Designing a minibinder against UPF0102 protein KC678_05415

An exposed strand edge beside a helix poses a double chemical problem: backbone groups need hydrogen-bond partners, while nearby side chains need a surface of complementary shape and charge. Such was the site on UPF0102 protein KC678_05415, from a Candidatus Dojkabacteria bacterium.

Target sequence: MDTRLQGGVFEYIACKYLQRKGYKLIQKNFYTKVGEIDLIFKDKDLTIFVEVKGLTKSFNNLLETVSKRKKKRLLATIYKWLLVNNKQDTFWRIDFLGIILKENKYIVTHIQNIDMNSI

Starting binder, 93 residues: MRETIETRLYRITEETTKNEDGNDVTTVEFELLVASVLEDLSEEARAIFLAGVAGAVFDDENNVADVALPDEDGNPVRYRLRASDDGVEVERL

All structures and binding outcomes here were predicted by computer, and none was measured.

Initially, the binder's third strand, from Asn23 to Leu32, paired with the target between Asn104 and Asn113. The binder's first helix lay against target Val9, Tyr12, Ile13 and Tyr106. Every substitution was made in the binder, and each variant was compared with the reference, the best design up to then.

1. The A51L, L69I variant looked, honestly, like a step backward in predicted binding. Binder Ala51 had rested against target Tyr12 and Ile13; leucine met Val9 and Ile13 instead. Binder residue 69 also left Tyr12, and the pose shifted, suggesting that the new shapes fitted the target helix poorly.

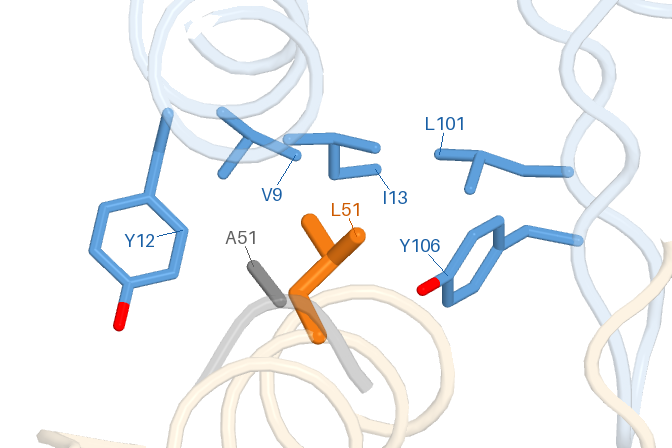
A51L is shown with target Val9, Tyr12, Ile13, Leu101 and Tyr106, with the old side chain gray, the new one orange and the target's residues blue. Here and below, any dashes link polar atoms that lie close in one sampled model; a bond that most other predictions lack is treated as absent in the text.

2. If L32K and A51L were made, binding was predicted to be far poorer. No reliable pose emerged. Binder Leu32 had hydrogen-bonded to target Asn104 through its backbone, which lysine retains, so the added charge or crowding at position 51 was a likelier cause.

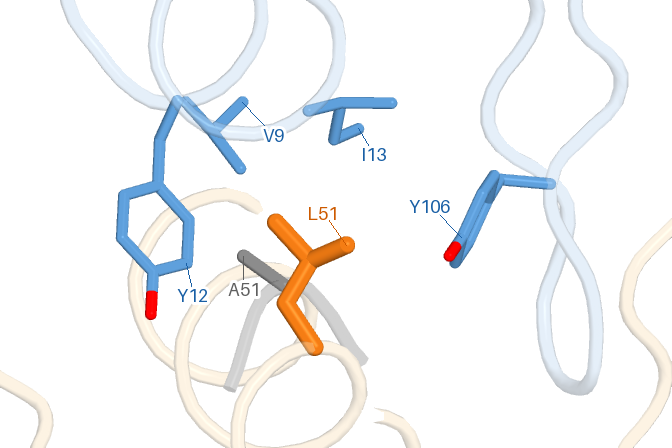
A51L is shown with target Val9, Tyr12, Ile13 and Tyr106.

3. L32F with L69P weakened predicted binding. Binder Phe32 preserved the backbone bonds to target Asn104, but Pro69 lost the contact with target Tyr12. Proline also lacks an amide hydrogen and may have disturbed its own strand.

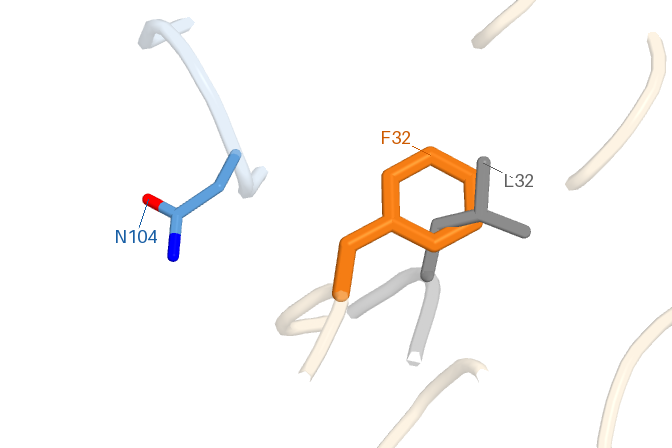
L32F is shown with target Asn104.

4. Following G55R and A68D, modelled binding was reduced. Binder Gly55 had only grazed target Lys16, whereas arginine lay against Tyr12; Asp68 lost alanine's faint touch on that tyrosine. Binder Glu43, Glu44 and Ala47 lost their contacts with target Met1, Leu5 and Val9, as though the long arginine had levered the helix away.

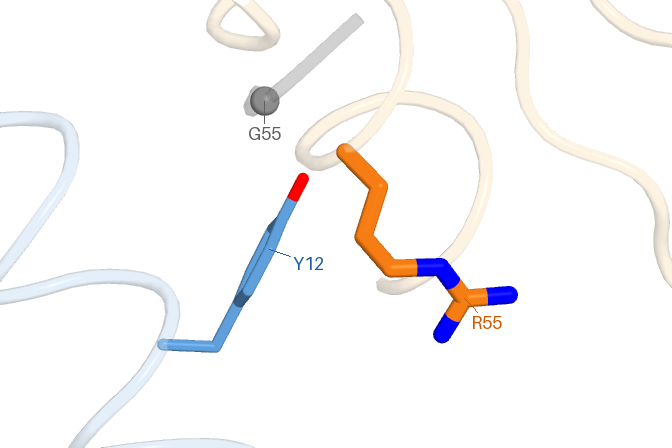
G55R is shown with target Tyr12, the old binder laid onto the new pose.

5. The effect of E43Q and P70I on predicted binding was about neutral. Binder Gln43 touched target Met1 as glutamate had, so its charge seemed dispensable, and position 70 stayed outside the interface. A new salt bridge from binder Asp59 to target Lys16 brought no net benefit.

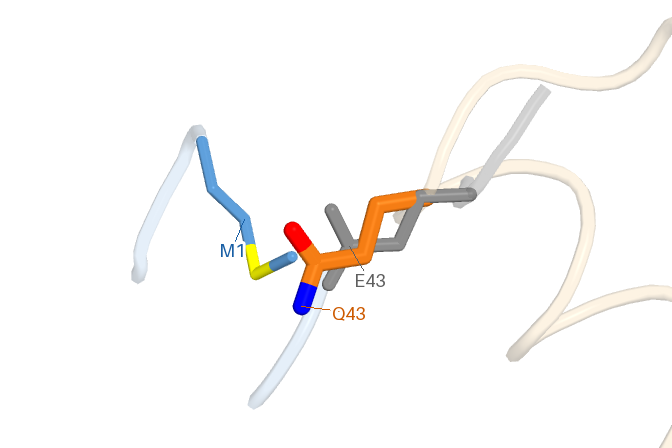
E43Q is shown with target Met1.

6. The E29I, G52W variant looked like a large step backward in the prediction. Its placement was too uncertain to interpret. Isoleucine could not reproduce binder Glu29's salt bridge with target Lys105, and tryptophan may have overfilled the space where binder Gly52 had skimmed target Tyr12.

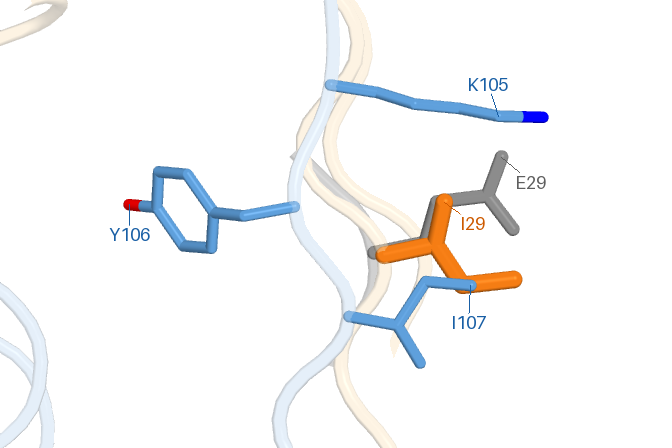
E29I is shown with target Lys105, Tyr106 and Ile107.

7. With E29L and E43N, binding was expected to be poorer. Binder Leu29 still lay against target Lys105 and Ile107 but lost the salt bridge, while the shorter Asn43 scarcely reached target Met1. Nonpolar contact alone may have been insufficient at position 29.

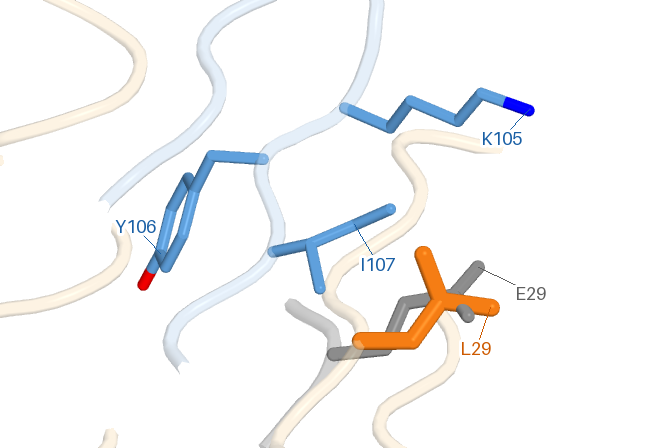
E29L is shown with target Lys105, Tyr106 and Ile107.

8. V28L with V88L greatly strengthened predicted binding, and this variant became the reference. Binder Leu28 kept valine's contact with target Tyr17 and its backbone bond to Val108, while residue 88 remained outside the interface. Elsewhere, binder Glu14 formed a salt bridge with target Arg20, Leu50 reached target Tyr106, and Phe58 met target Lys16, although contacts with target Val9 and Leu101 faded. Leucine's longer reach may have seated the binder better, but neither substitution was tested alone.

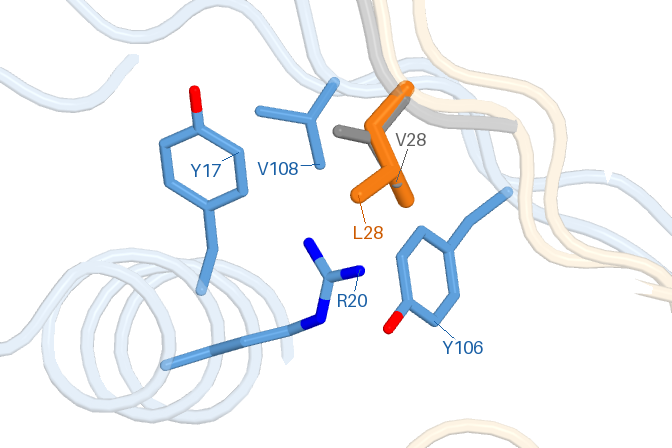
V28L is shown with target Tyr17, Arg20, Tyr106 and Val108.

9. Following A54L and A65P, predicted binding was essentially unaltered. Binder Leu54 added target Ile13 to alanine's contact with Tyr106, and Pro65 lost a marginal touch on target Tyr12. The binder helix engaged Tyr106 more while the side chain of binder Phe30 left it, so gains and losses perhaps cancelled. The reference stood.

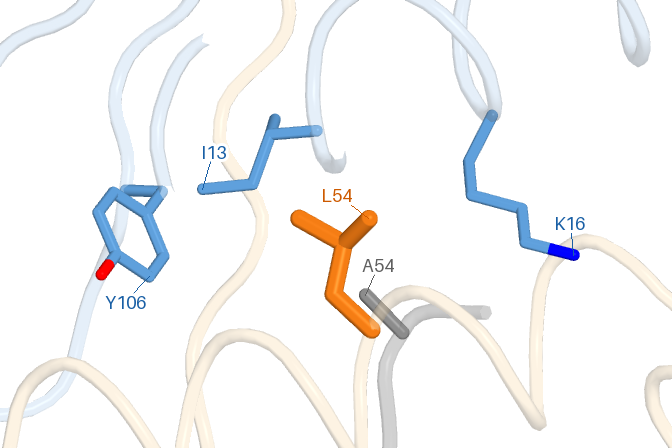
A54L is shown with target Ile13, Lys16 and Tyr106.

10. The effect of E29P and F30P on computed binding was severely detrimental. No dependable complex was obtained. Binder Glu29 had paired with target Lys105, and Phe30 had bonded to the backbone of target Tyr106. Consecutive prolines removed the charge and the amide hydrogens, probably breaking the strand pairing.

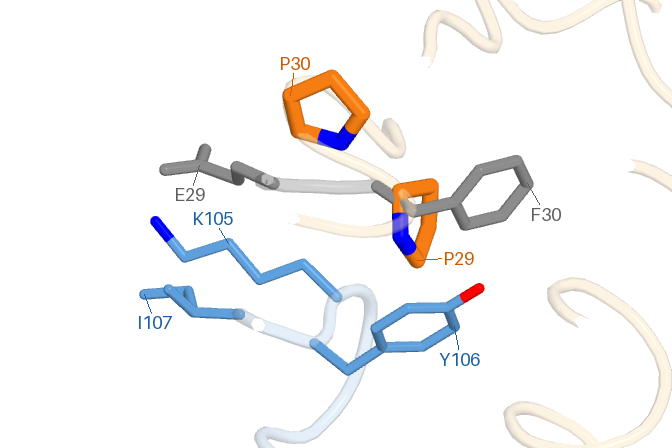
E29P and F30P are shown with target Lys105, Tyr106 and Ile107, the variant laid onto the earlier design's pose.

11. The A51R, F58T variant honestly looked like a major setback for predicted binding. The pose was unresolved. Arginine put bulk and charge where binder Ala51 had fitted against target Tyr12 and Ile13, and threonine removed the ring that had lain along target Lys16 and Arg20. Either could have been responsible.

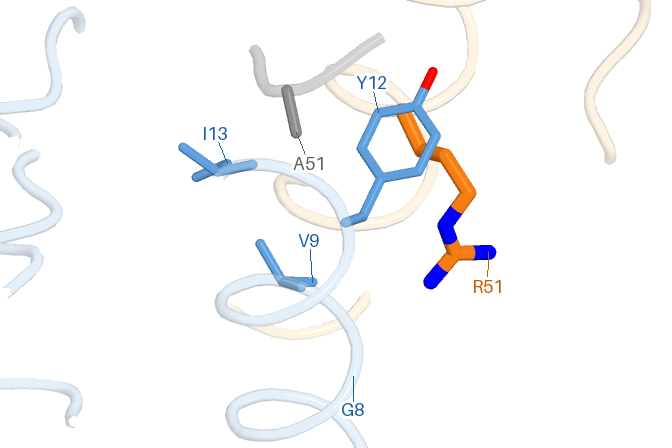
A51R is shown with target Gly8, Val9, Tyr12 and Ile13, the variant laid onto the earlier design's pose.

12. If T27K and L28Y were made, binding was likely to be much poorer. Yet binder Lys27 firmed up a slight contact with target Ile107, and Tyr28 reached target Arg20 and Tyr106 as well as Tyr17 and Val108. Binder Phe58 lost target Lys16. The ring may have crowded the site; touching more residues did not mean fitting better.

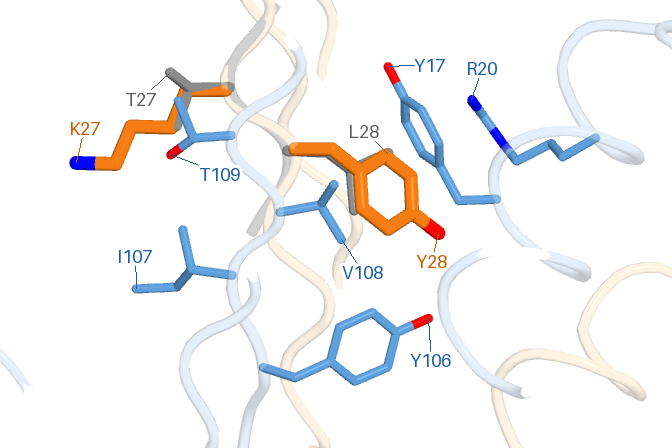
L28Y and T27K are shown with target Tyr17, Arg20, Tyr106, Ile107, Val108 and Thr109.

13. F30W with L50D sharply weakened predicted binding. No credible pose remained. Binder Leu50 had covered target Asn104, Lys105 and Tyr106, where a partly buried aspartate would probably be costly. Tryptophan may also have been too large to replace binder Phe30 beside Tyr106.

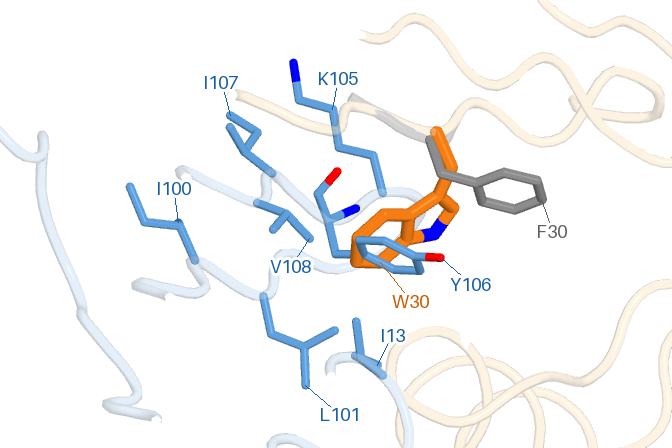
F30W is shown with target Ile13, Ile100, Leu101 and Lys105 through Val108, the variant laid onto the earlier design's pose.

14. Following E29D and E43R, computed binding was reduced. Binder Asp29 kept the salt bridge with target Lys105 and the contact with Ile107. Arg43 reached target Met1, which glutamate no longer held in this reference. These contacts did not explain the decline, though aspartate suits strands less well than glutamate.

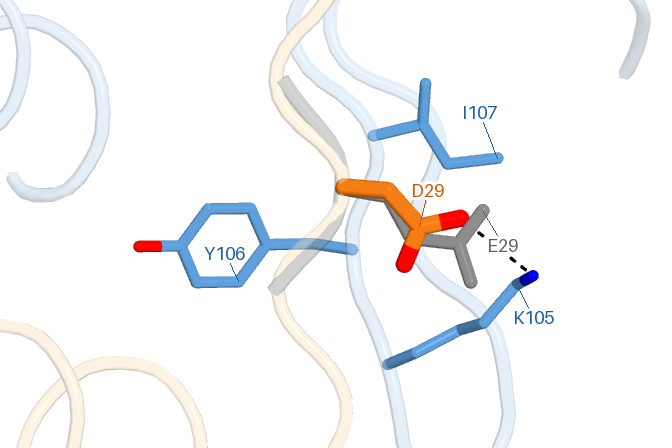
E29D is shown with target Lys105, Tyr106 and Ile107.

15. The effect of D24T and A47I on modelled binding was roughly neutral. Binder Thr24 kept the backbone bond and contact with target Gln112. Ile47 settled against target Val9 and Leu101, which alanine had only brushed. There appeared to be room for this bulk, but no evident reward.

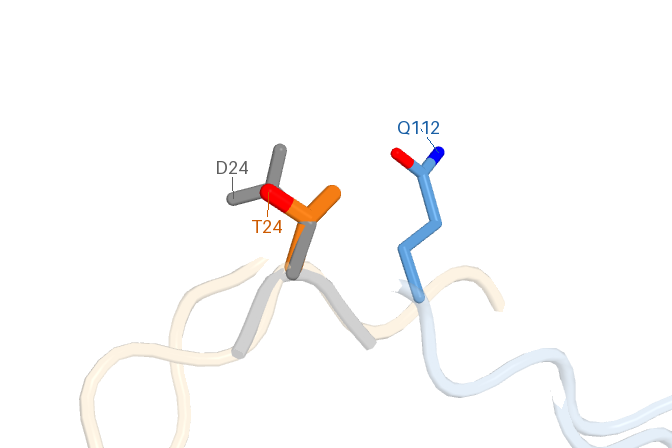
D24T is shown with target Gln112.

16. The L38F, A65I variant looked like a step backward in predicted binding. Binder Phe38 touched target Asn104 as leucine had, and Ile65 lost a faint contact with target Tyr12. The possible cost lay elsewhere: binder Phe58 left target Lys16 and Arg20, and binder Glu14 switched from Arg20 to Lys21.

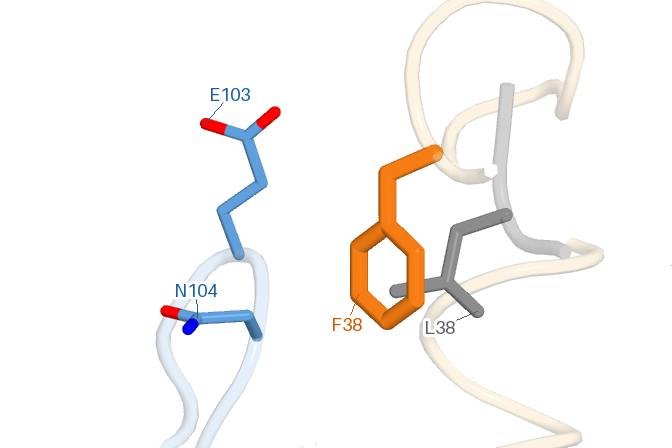
L38F is shown with target Glu103 and Asn104.

17. With I12L and D40G, binding was predicted to be better, and this variant became the reference. Neither original residue had a stable target contact, and binder Leu12 only just reached target Arg20. The benefit was probably indirect. Binder Ala47 gained a backbone hydrogen bond to target Tyr106, Ala51 met the same residue, and Phe58 reached target Tyr17. Meanwhile, the side chains of binder Phe30 and Ala54 left Tyr106, and binder Glu31 lost a hydrogen bond to target Asn104.

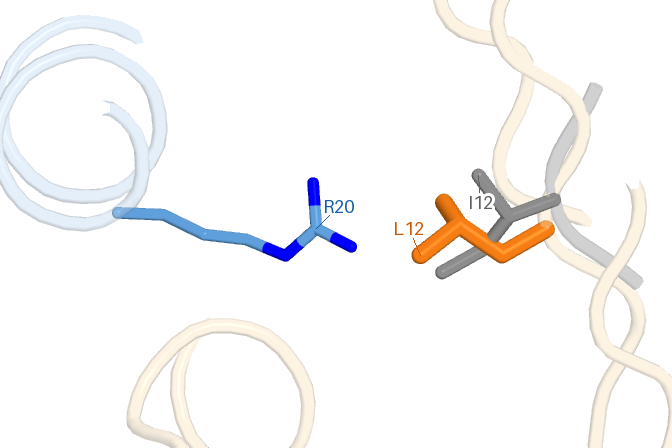
I12L is shown with target Arg20.

18. N23E with I48R greatly weakened modelled binding. Binder Asn23 had hydrogen-bonded to the backbone of target Gln112 and Asn113; glutamate stayed beside Ile111 but bonded to the Asp115 backbone instead. Asparagine's amide can donate hydrogen bonds, whereas a carboxylate cannot, which may have mattered. Binder Arg48, like isoleucine, only skimmed target Leu5 and Val9, and binder Ala51 lost target Tyr106.

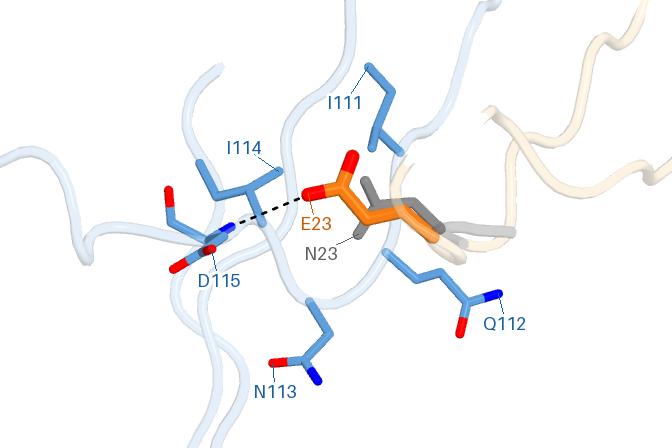
N23E is shown with target Ile111 through Asp115.

19. Following D24T and G55Q, predicted binding was reduced. Binder Thr24 again preserved the contacts with target Gln112. Gln55 hydrogen-bonded to target Tyr12, which glycine had merely grazed, but binder Ala47 and Ala51 lost target Tyr106, and Ala51 also left Ile13. As with arginine earlier, a long side chain at position 55 seemed to unseat the helix.

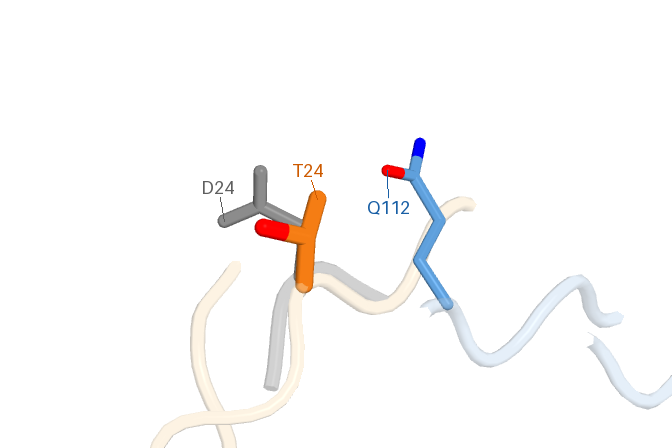
D24T is shown with target Gln112.

The best design overall was variant 17, carrying I12L, V28L, D40G and V88L. Its modelled interface was confident, and its predicted binding was far better than that of the starting binder.

Final binder: MRETIETRLYRLTEETTKNEDGNDVTTLEFELLVASVLEGLSEEARAIFLAGVAGAVFDDENNVADVALPDEDGNPVRYRLRASDDGLEVERL

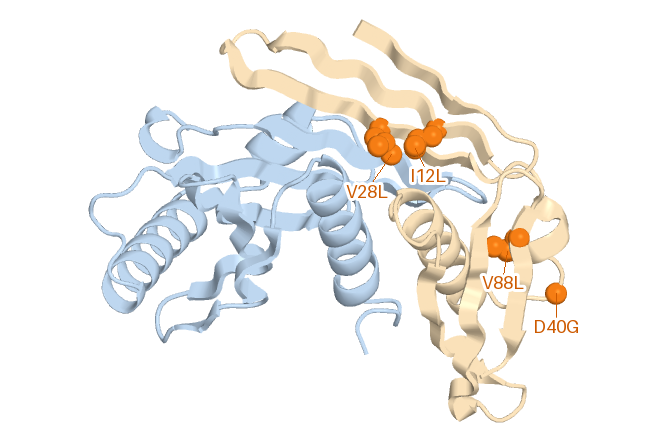
The whole final complex is shown with the target pale blue, the binder pale orange and side chains that differ from the start as orange spheres.

Because substitutions came in pairs, preferences at single positions remained inferences. The predictions favored an unbroken binder strand, with positions 24, 26, 28, 30 and 32 bonded to the backbone of target Gln112, His110, Val108, Tyr106 and Asn104. Along it, they favored binder Asn23 for its amide, Leu28 for a medium-sized nonpolar fit against target Tyr17, and Glu29 for its charge and reach toward target Lys105.

On the binder helix, they favored hydrophobic Leu50 beside target Tyr106, small Ala51 against target Tyr12 and Ile13, glycine at 52 and 55, and aromatic Phe58 across target Lys16, Tyr17 and Arg20. Binder Glu14 supplied a complementary charge for Arg20, while positions 47 and 54 tolerated larger aliphatic groups without clear gain. The predictions argued against proline in the pairing strand, larger rings at 28 or 30, charge at 50, and bulk at 51, 52 or 55.